The target is a DUF7739 domain-containing protein from Streptomyces. Its binding site is formed mostly by strands and loops, and includes residues from both ends of the chain.

Target sequence: MGINISHGSNPWGQERLSYTSHANLGKQIAHVLTSSDWRKIQHLFTGRLPDDLLISPAQAGQIADVFAKAAQHPKMPRDWADTVRRWSAAGYRASQNGEPWSWS

Starting nanobody sequence: QVQLQESGGGLVQAGGSLRLSCAASGRSISPYEMGWYRQAPGKEREFVATITRTSLSGYADSVKGRFTISRDNAKNTVYLQMNSLKPEDTAVYYCAAIYYDRDSDDDSARPEIYWGQGTQVTVSS

Folding the sequences together gives this model.
Amino acid sequence: MGINISHGSNPWGQERLSYTSHANLGKQIAHVLTSSDWRKIQHLFTGRLPDDLLISPAQAGQIADVFAKAAQHPKMPRDWADTVRRWSAAGYRASQNGEPWSWS
Amino acid sequence: QVQLQESGGGLVQAGGSLRLSCAASGRSISPYEMGWYRQAPGKEREFVATITRTSLSGYADSVKGRFTISRDNAKNTVYLQMNSLKPEDTAVYYCAAIYYDRDSDDDSARPEIYWGQGTQVTVSS
């Protein structure tokens, strides 16, 4: 089972990760971020994953910035960095297009 | 597979209102995120509104506050209430049903996307 991450409600693509990998990635992201930056995105990784989550375009851009910081961190493993970079790009697309960003 | 048919388009004066319907058949819309998209002449198809399977709704900035999406799973139908219409809203409006596969471990899985035929909305000055 897994989570689907689109850029807004645009049906042209998604990122996908199994729930196990998603949880492990969340731990790695928390490890490389400041507490302030982690608080901005921790709801995407901690607690019950919502069946549906719509993120506003403004919040999508802010979250994408945090993902970009995590992906660039020297201690982020390369495979995880590639994944987080694609997630950041998806959030920026939602923000730039003025569309909500869907996590399902 | 789900089939979608839009209705309710037409000609309306600026400032007026229209209500679009999207009737689904073949399958229930309950597991689908449903959306409205539009395409004006000479432009790319663009996002208008979406409503999740749990009835959370989201809008393009250009229509926020003027358009309302809703769904009625019992009638297998999605609606777009369009108020304060502007000439810039002139387009063919398409309904979409989007299935995000949550059960697969396959990271290469992609959403299944079904489109309606479209309905013309024309807003005159």

Residues are numbered sequentially along each chain, not by an antibody scheme. All structures and effects on binding are computed, so they are plausible estimates rather than measurements.

Round 1 tests R102S on the starting design. In CDR3, R102 makes a backbone hydrogen bond with target G2, forms a salt bridge with target D52 and rests against target S104. The swap is expected to reduce affinity greatly and is dropped. No reliable binding mode emerges, perhaps because serine has neither the reach nor the charge of arginine.

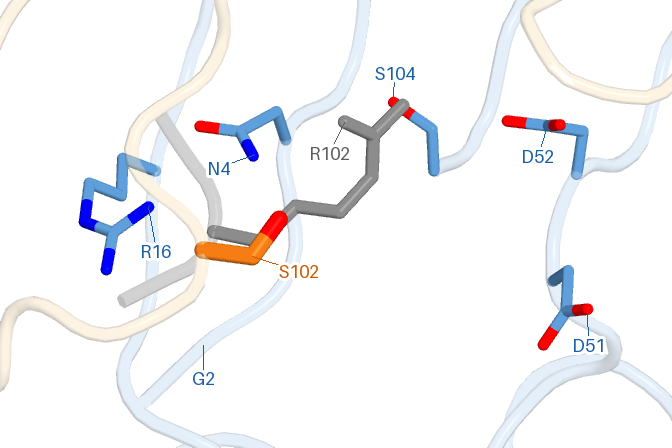
R102S near target G2, R16 and D52, with the old side chain gray, the new one orange and target residues blue. In every panel, a dashed line is a polar contact in that particular model; a bond that most other predictions lack is treated as absent in the text.

Round 2 makes T52N in CDR2, where threonine sits against target D52 and L54. This variant is expected to be a weaker binder and is set aside. Asparagine keeps only the L54 contact, and binder T54 loses its side-chain hydrogen bond to target D52, suggesting that threonine helps position the loop.

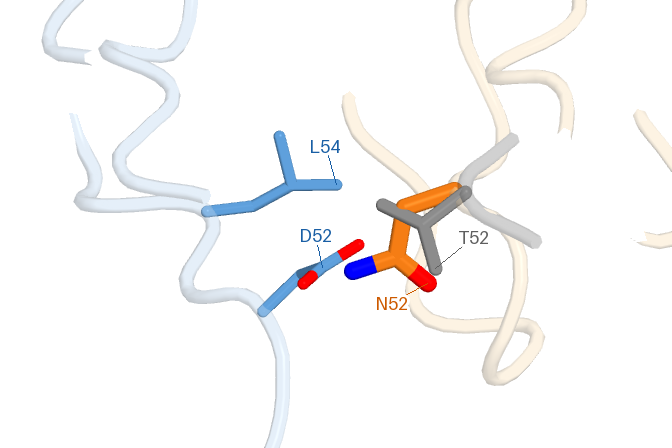
T52N beside target D52 and L54.

Round 3 combines G58A/R110K. G58 in CDR2 grazes target L54 and P100, while R110 in CDR3 lightly contacts target Q14. The pair is expected to reduce affinity sharply and is discarded. The complex cannot be modelled with confidence. Position 58 may lack room for a side chain, but neither swap is tested alone.

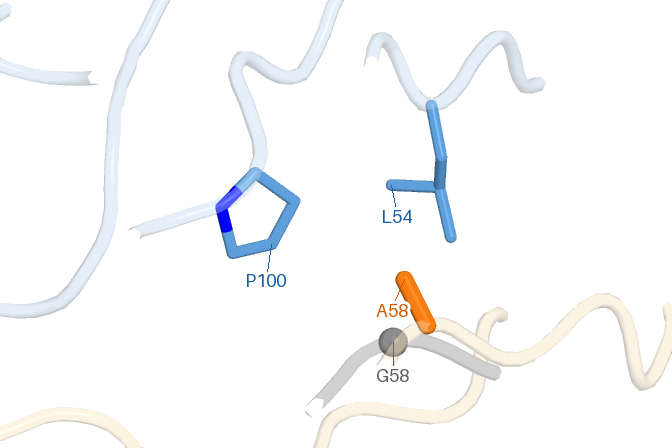
G58A between target L54 and P100.

In round 4, T50L/T52V replaces CDR2 threonines that both lie against target L54, with T52 also touching target D52. A weaker binder is expected, so the current lead stays. V52 retains its packing, but L50 hardly meets target L54. Binder T54 loses its side-chain hydrogen bond to target D52, and binder E33 sits close to that like charge. Together, the hydrophobic replacements may disturb the polar arrangement around the aspartate.

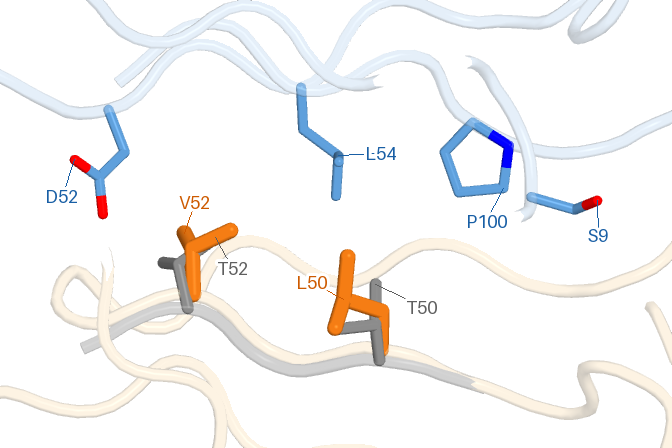
T50L/T52V with target S9, D52, L54 and P100.

Round 5 tries R53Q/D106K. R53 in CDR2 forms a salt bridge with target D52, and the backbone of D106 in CDR3 hydrogen-bonds to target R16. The result is expected to be a far weaker binder and is not kept. No dependable pose is found, possibly because the swaps remove a charge pair while placing a positive charge near an arginine.

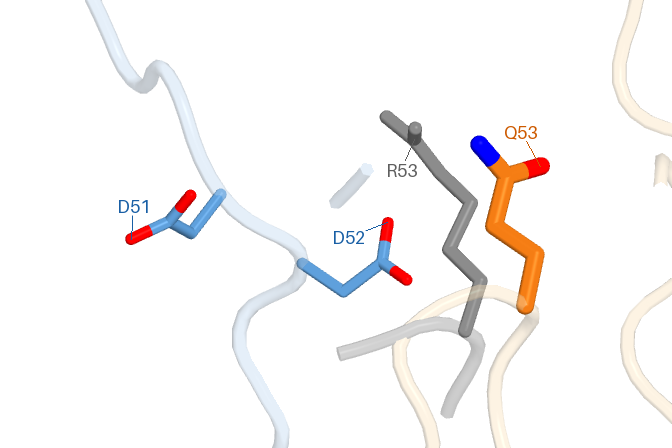
R53Q, from R53Q/D106K, near target D51 and D52.

Round 6 applies R53Q alone, replacing the same partner of target D52. It is expected to reduce affinity, though less than the pair does, and arginine stays. Glutamine only brushes the aspartate, so the lost salt bridge is the likely cost. The comparison suggests that D106K adds a penalty in round 5.

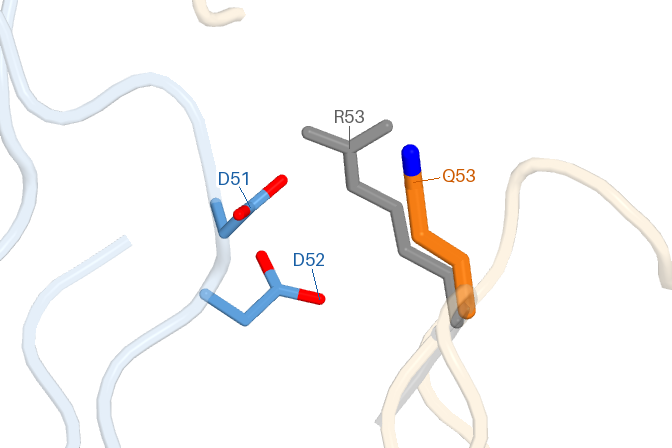
R53Q alone near target D51 and D52.

Round 7 introduces L56V/D101Y. L56 in CDR2 leans on target D52, and the backbone of D101 in CDR3 hydrogen-bonds to target N4 and R16. Expected to be a weaker binder, the variant is dropped. V56 packs against target L54 instead and Y101 preserves the backbone bonds. Binder D107 gains a bond to target S18, while binder I98 loses contact with target P11. The altered packing may matter, but neither swap can be singled out.

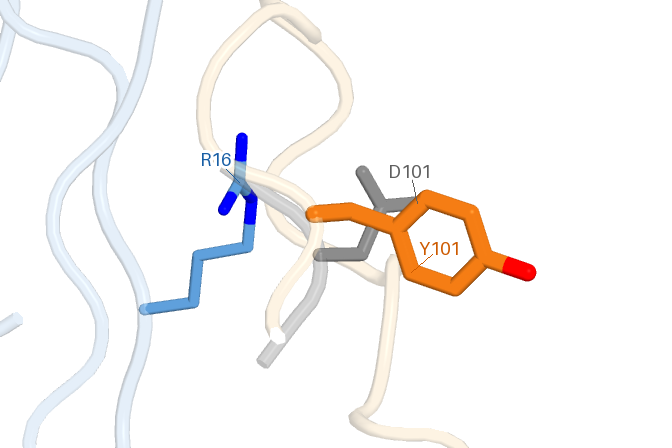
D101Y beside target R16.

Round 8 pairs G58R/S104G. G58 skirts target L54 and P100, and binder S104 in CDR3 hydrogen-bonds through its backbone to target R16. These swaps are expected to reduce affinity greatly and are rejected. The binder has no confident placement. Crowding at position 58 would fit round 3 as well, although a new glycine could also loosen CDR3.

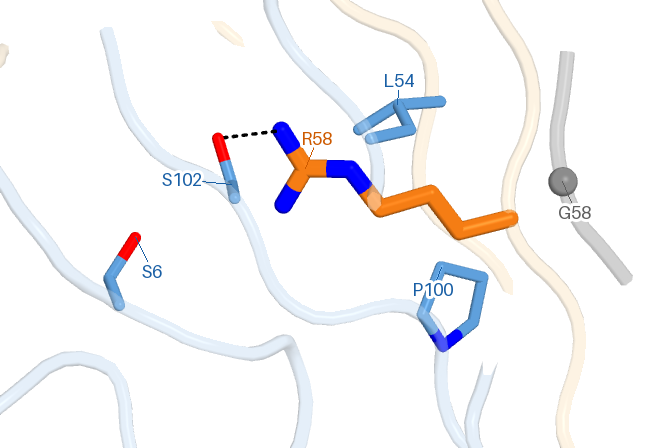
G58R among target S6, L54, P100 and S102.

Round 9 makes I98L/R110Y in CDR3, where I98 rests on target P11 and R110 just reaches target Q14. A much weaker binder is expected, and the current lead is retained. Without a trustworthy pose, there are no contacts to explain the loss or assign it to either swap.

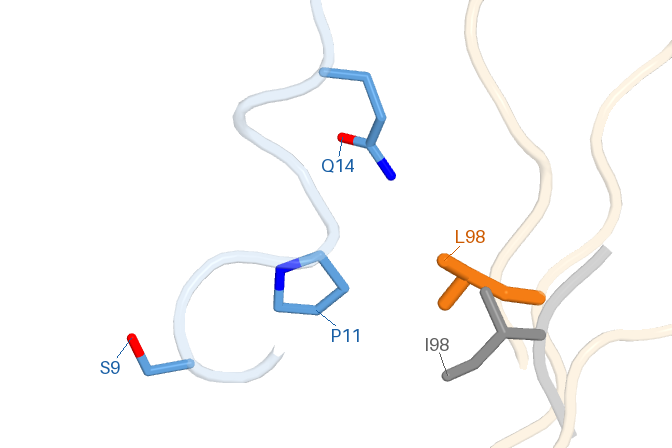
I98L near target S9, P11 and Q14.

Round 10 tests L56R, replacing the leucine that lies against target D52. Affinity is expected to stay about the same, and leucine is kept. R56 hydrogen-bonds to the backbone of that aspartate without forming a salt bridge, and binder D107 gains contacts with target L17 and S18. These gains may simply offset the lost leucine packing.

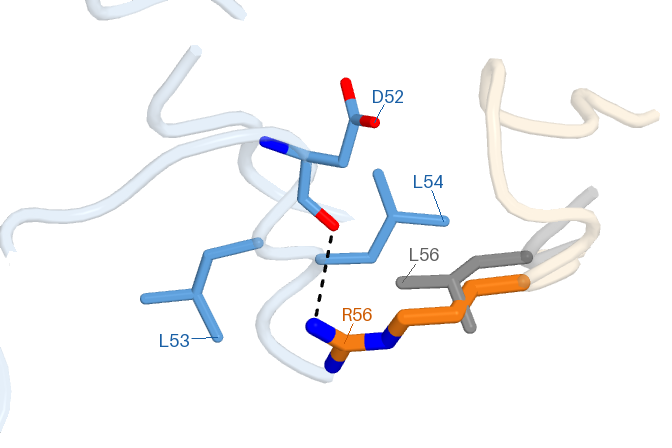
L56R alongside target D52, L53 and L54.

Round 11 tries R102Q at the arginine that engages target G2, D52 and S104. The swap is expected to reduce affinity and is not adopted. Glutamine holds on to target G2 and S104 and adds hydrogen bonds to target R16 and D51, but the salt bridge disappears. Its length probably preserves more than serine does, without replacing the charge.

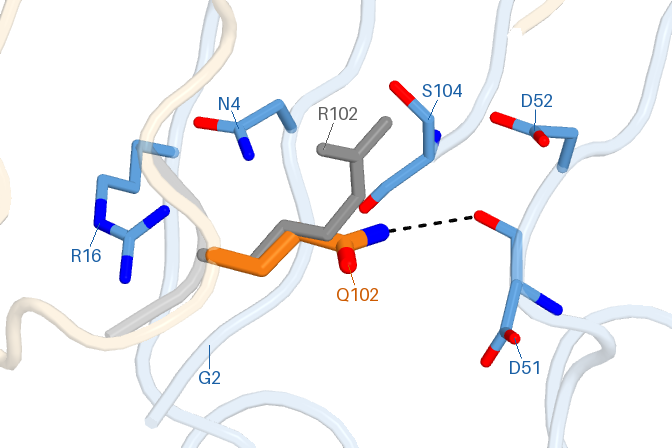
R102Q with target G2, R16, D51, D52 and S104.

Round 12 combines S57T/I113P. S57 in CDR2 makes glancing contact with target L54, and I113 in CDR3 sits against target P11. The pair is expected to enhance affinity, and the variant becomes the current lead. Both positions keep their contacts, and the differences appear elsewhere. Binder T52 gains a hydrogen bond to target D52, binder L56 meets target L54, and a backbone bond to target Q14 passes from binder A109 to Y99. Proline and branched threonine may restrain their loops favorably, though their contributions cannot be separated.

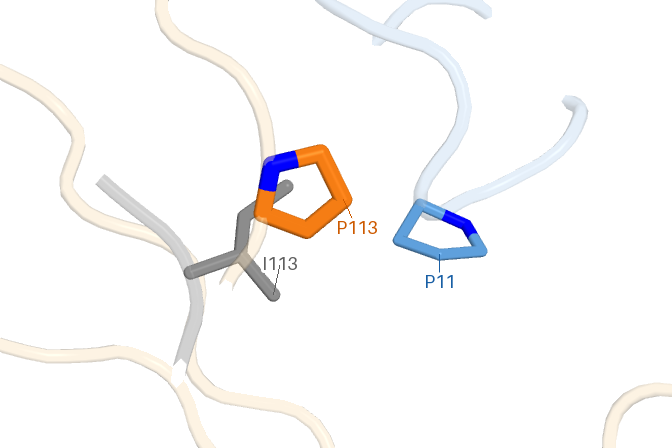
I113P beside target P11.

Round 13 adds E33Q in CDR1, where glutamate hydrogen-bonds to target S102. This design is expected to be a stronger binder and takes over as the current lead. Glutamine keeps the bond. In the framework, Y37 gains a hydrogen bond to target E99 and W115 packs against target W12, although binder R110 loses a salt bridge with target E15. Removing a negative charge plausibly eases repulsion from acidic target residues such as D52.

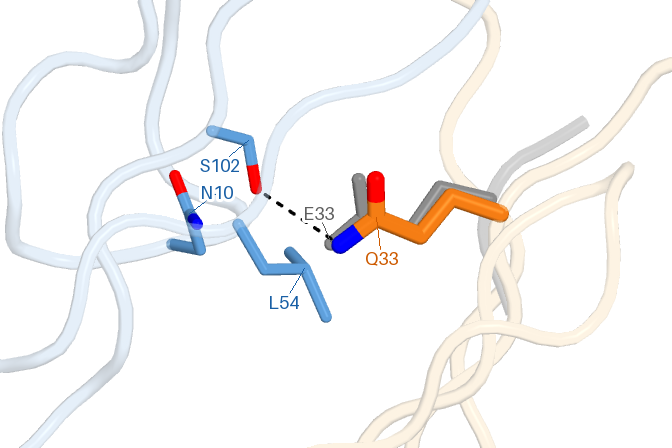
E33Q near target N10, L54 and S102.

Round 14 tests T54S/I98V. T54 both hydrogen-bonds to and packs against target D52, while I98 touches target P11. No appreciable change in affinity is expected, so the current lead stands. Serine keeps the hydrogen bonds without the packing, and valine still reaches target P11. Some contacts lapse elsewhere, including binder W115 with target W12, but the smaller residues apparently preserve what matters.

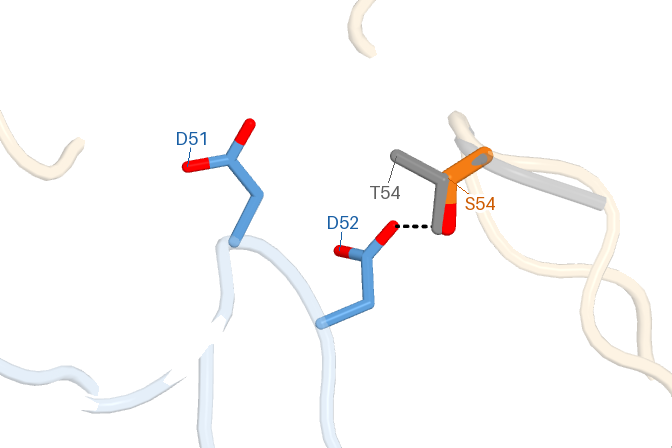
T54S next to target D51 and D52.

Round 15 makes R102K. In the current lead, R102 still contacts target G2 and S104, but now packs against target D51 and forms its salt bridge there. Lysine is expected to reduce affinity and is not kept. It retains the hydrogen bonds to target G2 and D51 but loses the salt bridge and packing with D51, and binder D106 loses its bond to target R16. Charge alone seems insufficient without arginine's broad guanidinium group.

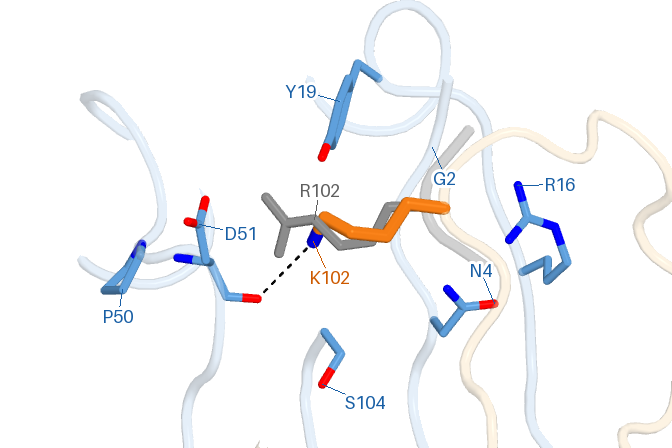
R102K among target G2, R16, D51 and S104.

Round 16 tries R53K/S104D. R53 pairs with target D52, and the backbone of binder S104 bonds to target R16. The variant is expected to be a weaker binder and is set aside. Both interactions survive, and binder R102 even gains hydrogen bonds, so the contacts do not explain the result.

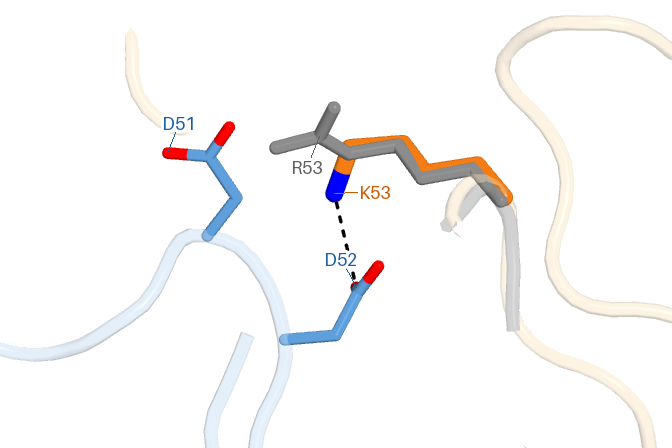
R53K near target D51 and D52.

Round 17 applies I98V alone, shortening the side chain that lies on target P11. It is expected to leave affinity essentially unchanged, and isoleucine stays. Valine maintains the packing, which suggests that the extra carbon contributes little.

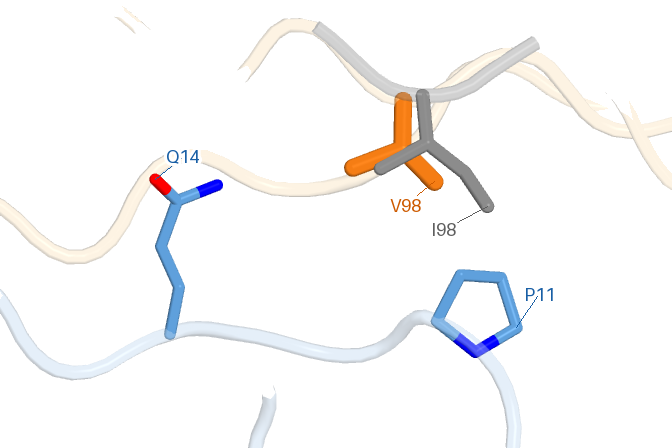
I98V with target P11 and Q14.

The best design overall carries E33Q/S57T/I113P. It is expected to be a much stronger binder than the starting nanobody, and its interface is predicted with confidence.

Final sequence: QVQLQESGGGLVQAGGSLRLSCAASGRSISPYQMGWYRQAPGKEREFVATITRTSLTGYADSVKGRFTISRDNAKNTVYLQMNSLKPEDTAVYYCAAIYYDRDSDDDSARPEPYWGQGTQVTVSS

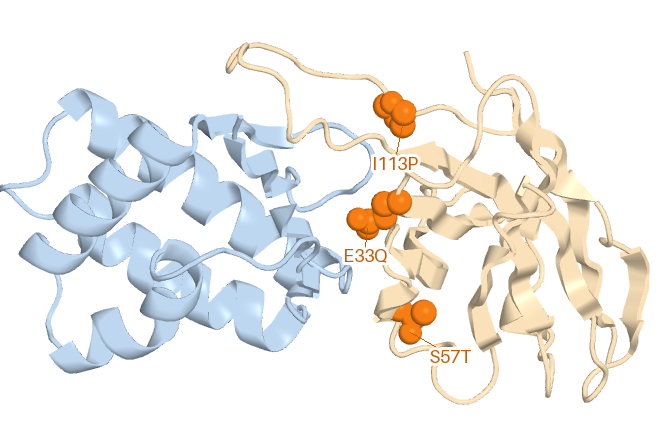
The final complex, with the target pale blue, the binder pale orange and side chains that differ from the start as orange spheres.

The predictions favor a binder that complements the target's acidic D51 and D52 with arginines at 102 and 53. Small hydroxyl-bearing residues support this patch, with threonine at binder position 52 and either threonine or serine at 54. Neutral glutamine is preferred to glutamate at 33. The CDR3 backbone hydrogen-bonds to target G2, N4, Q14 and R16, so loop shape probably matters alongside side-chain chemistry. Binder Y37, P113, W115 and isoleucine or valine at 98 cover target P11, while framework F47 lies against target E99 and P100. Binder T57 and P113 are favored as a pair.

The predictions disfavor replacing binder R102, even with lysine, as well as neutralizing R53, putting asparagine at 52 or making 50 and 52 hydrophobic together. Lysine at 106, near target R16, also looks costly. Binder G58 and R110 are best left in place, although the evidence for both comes only from combined swaps.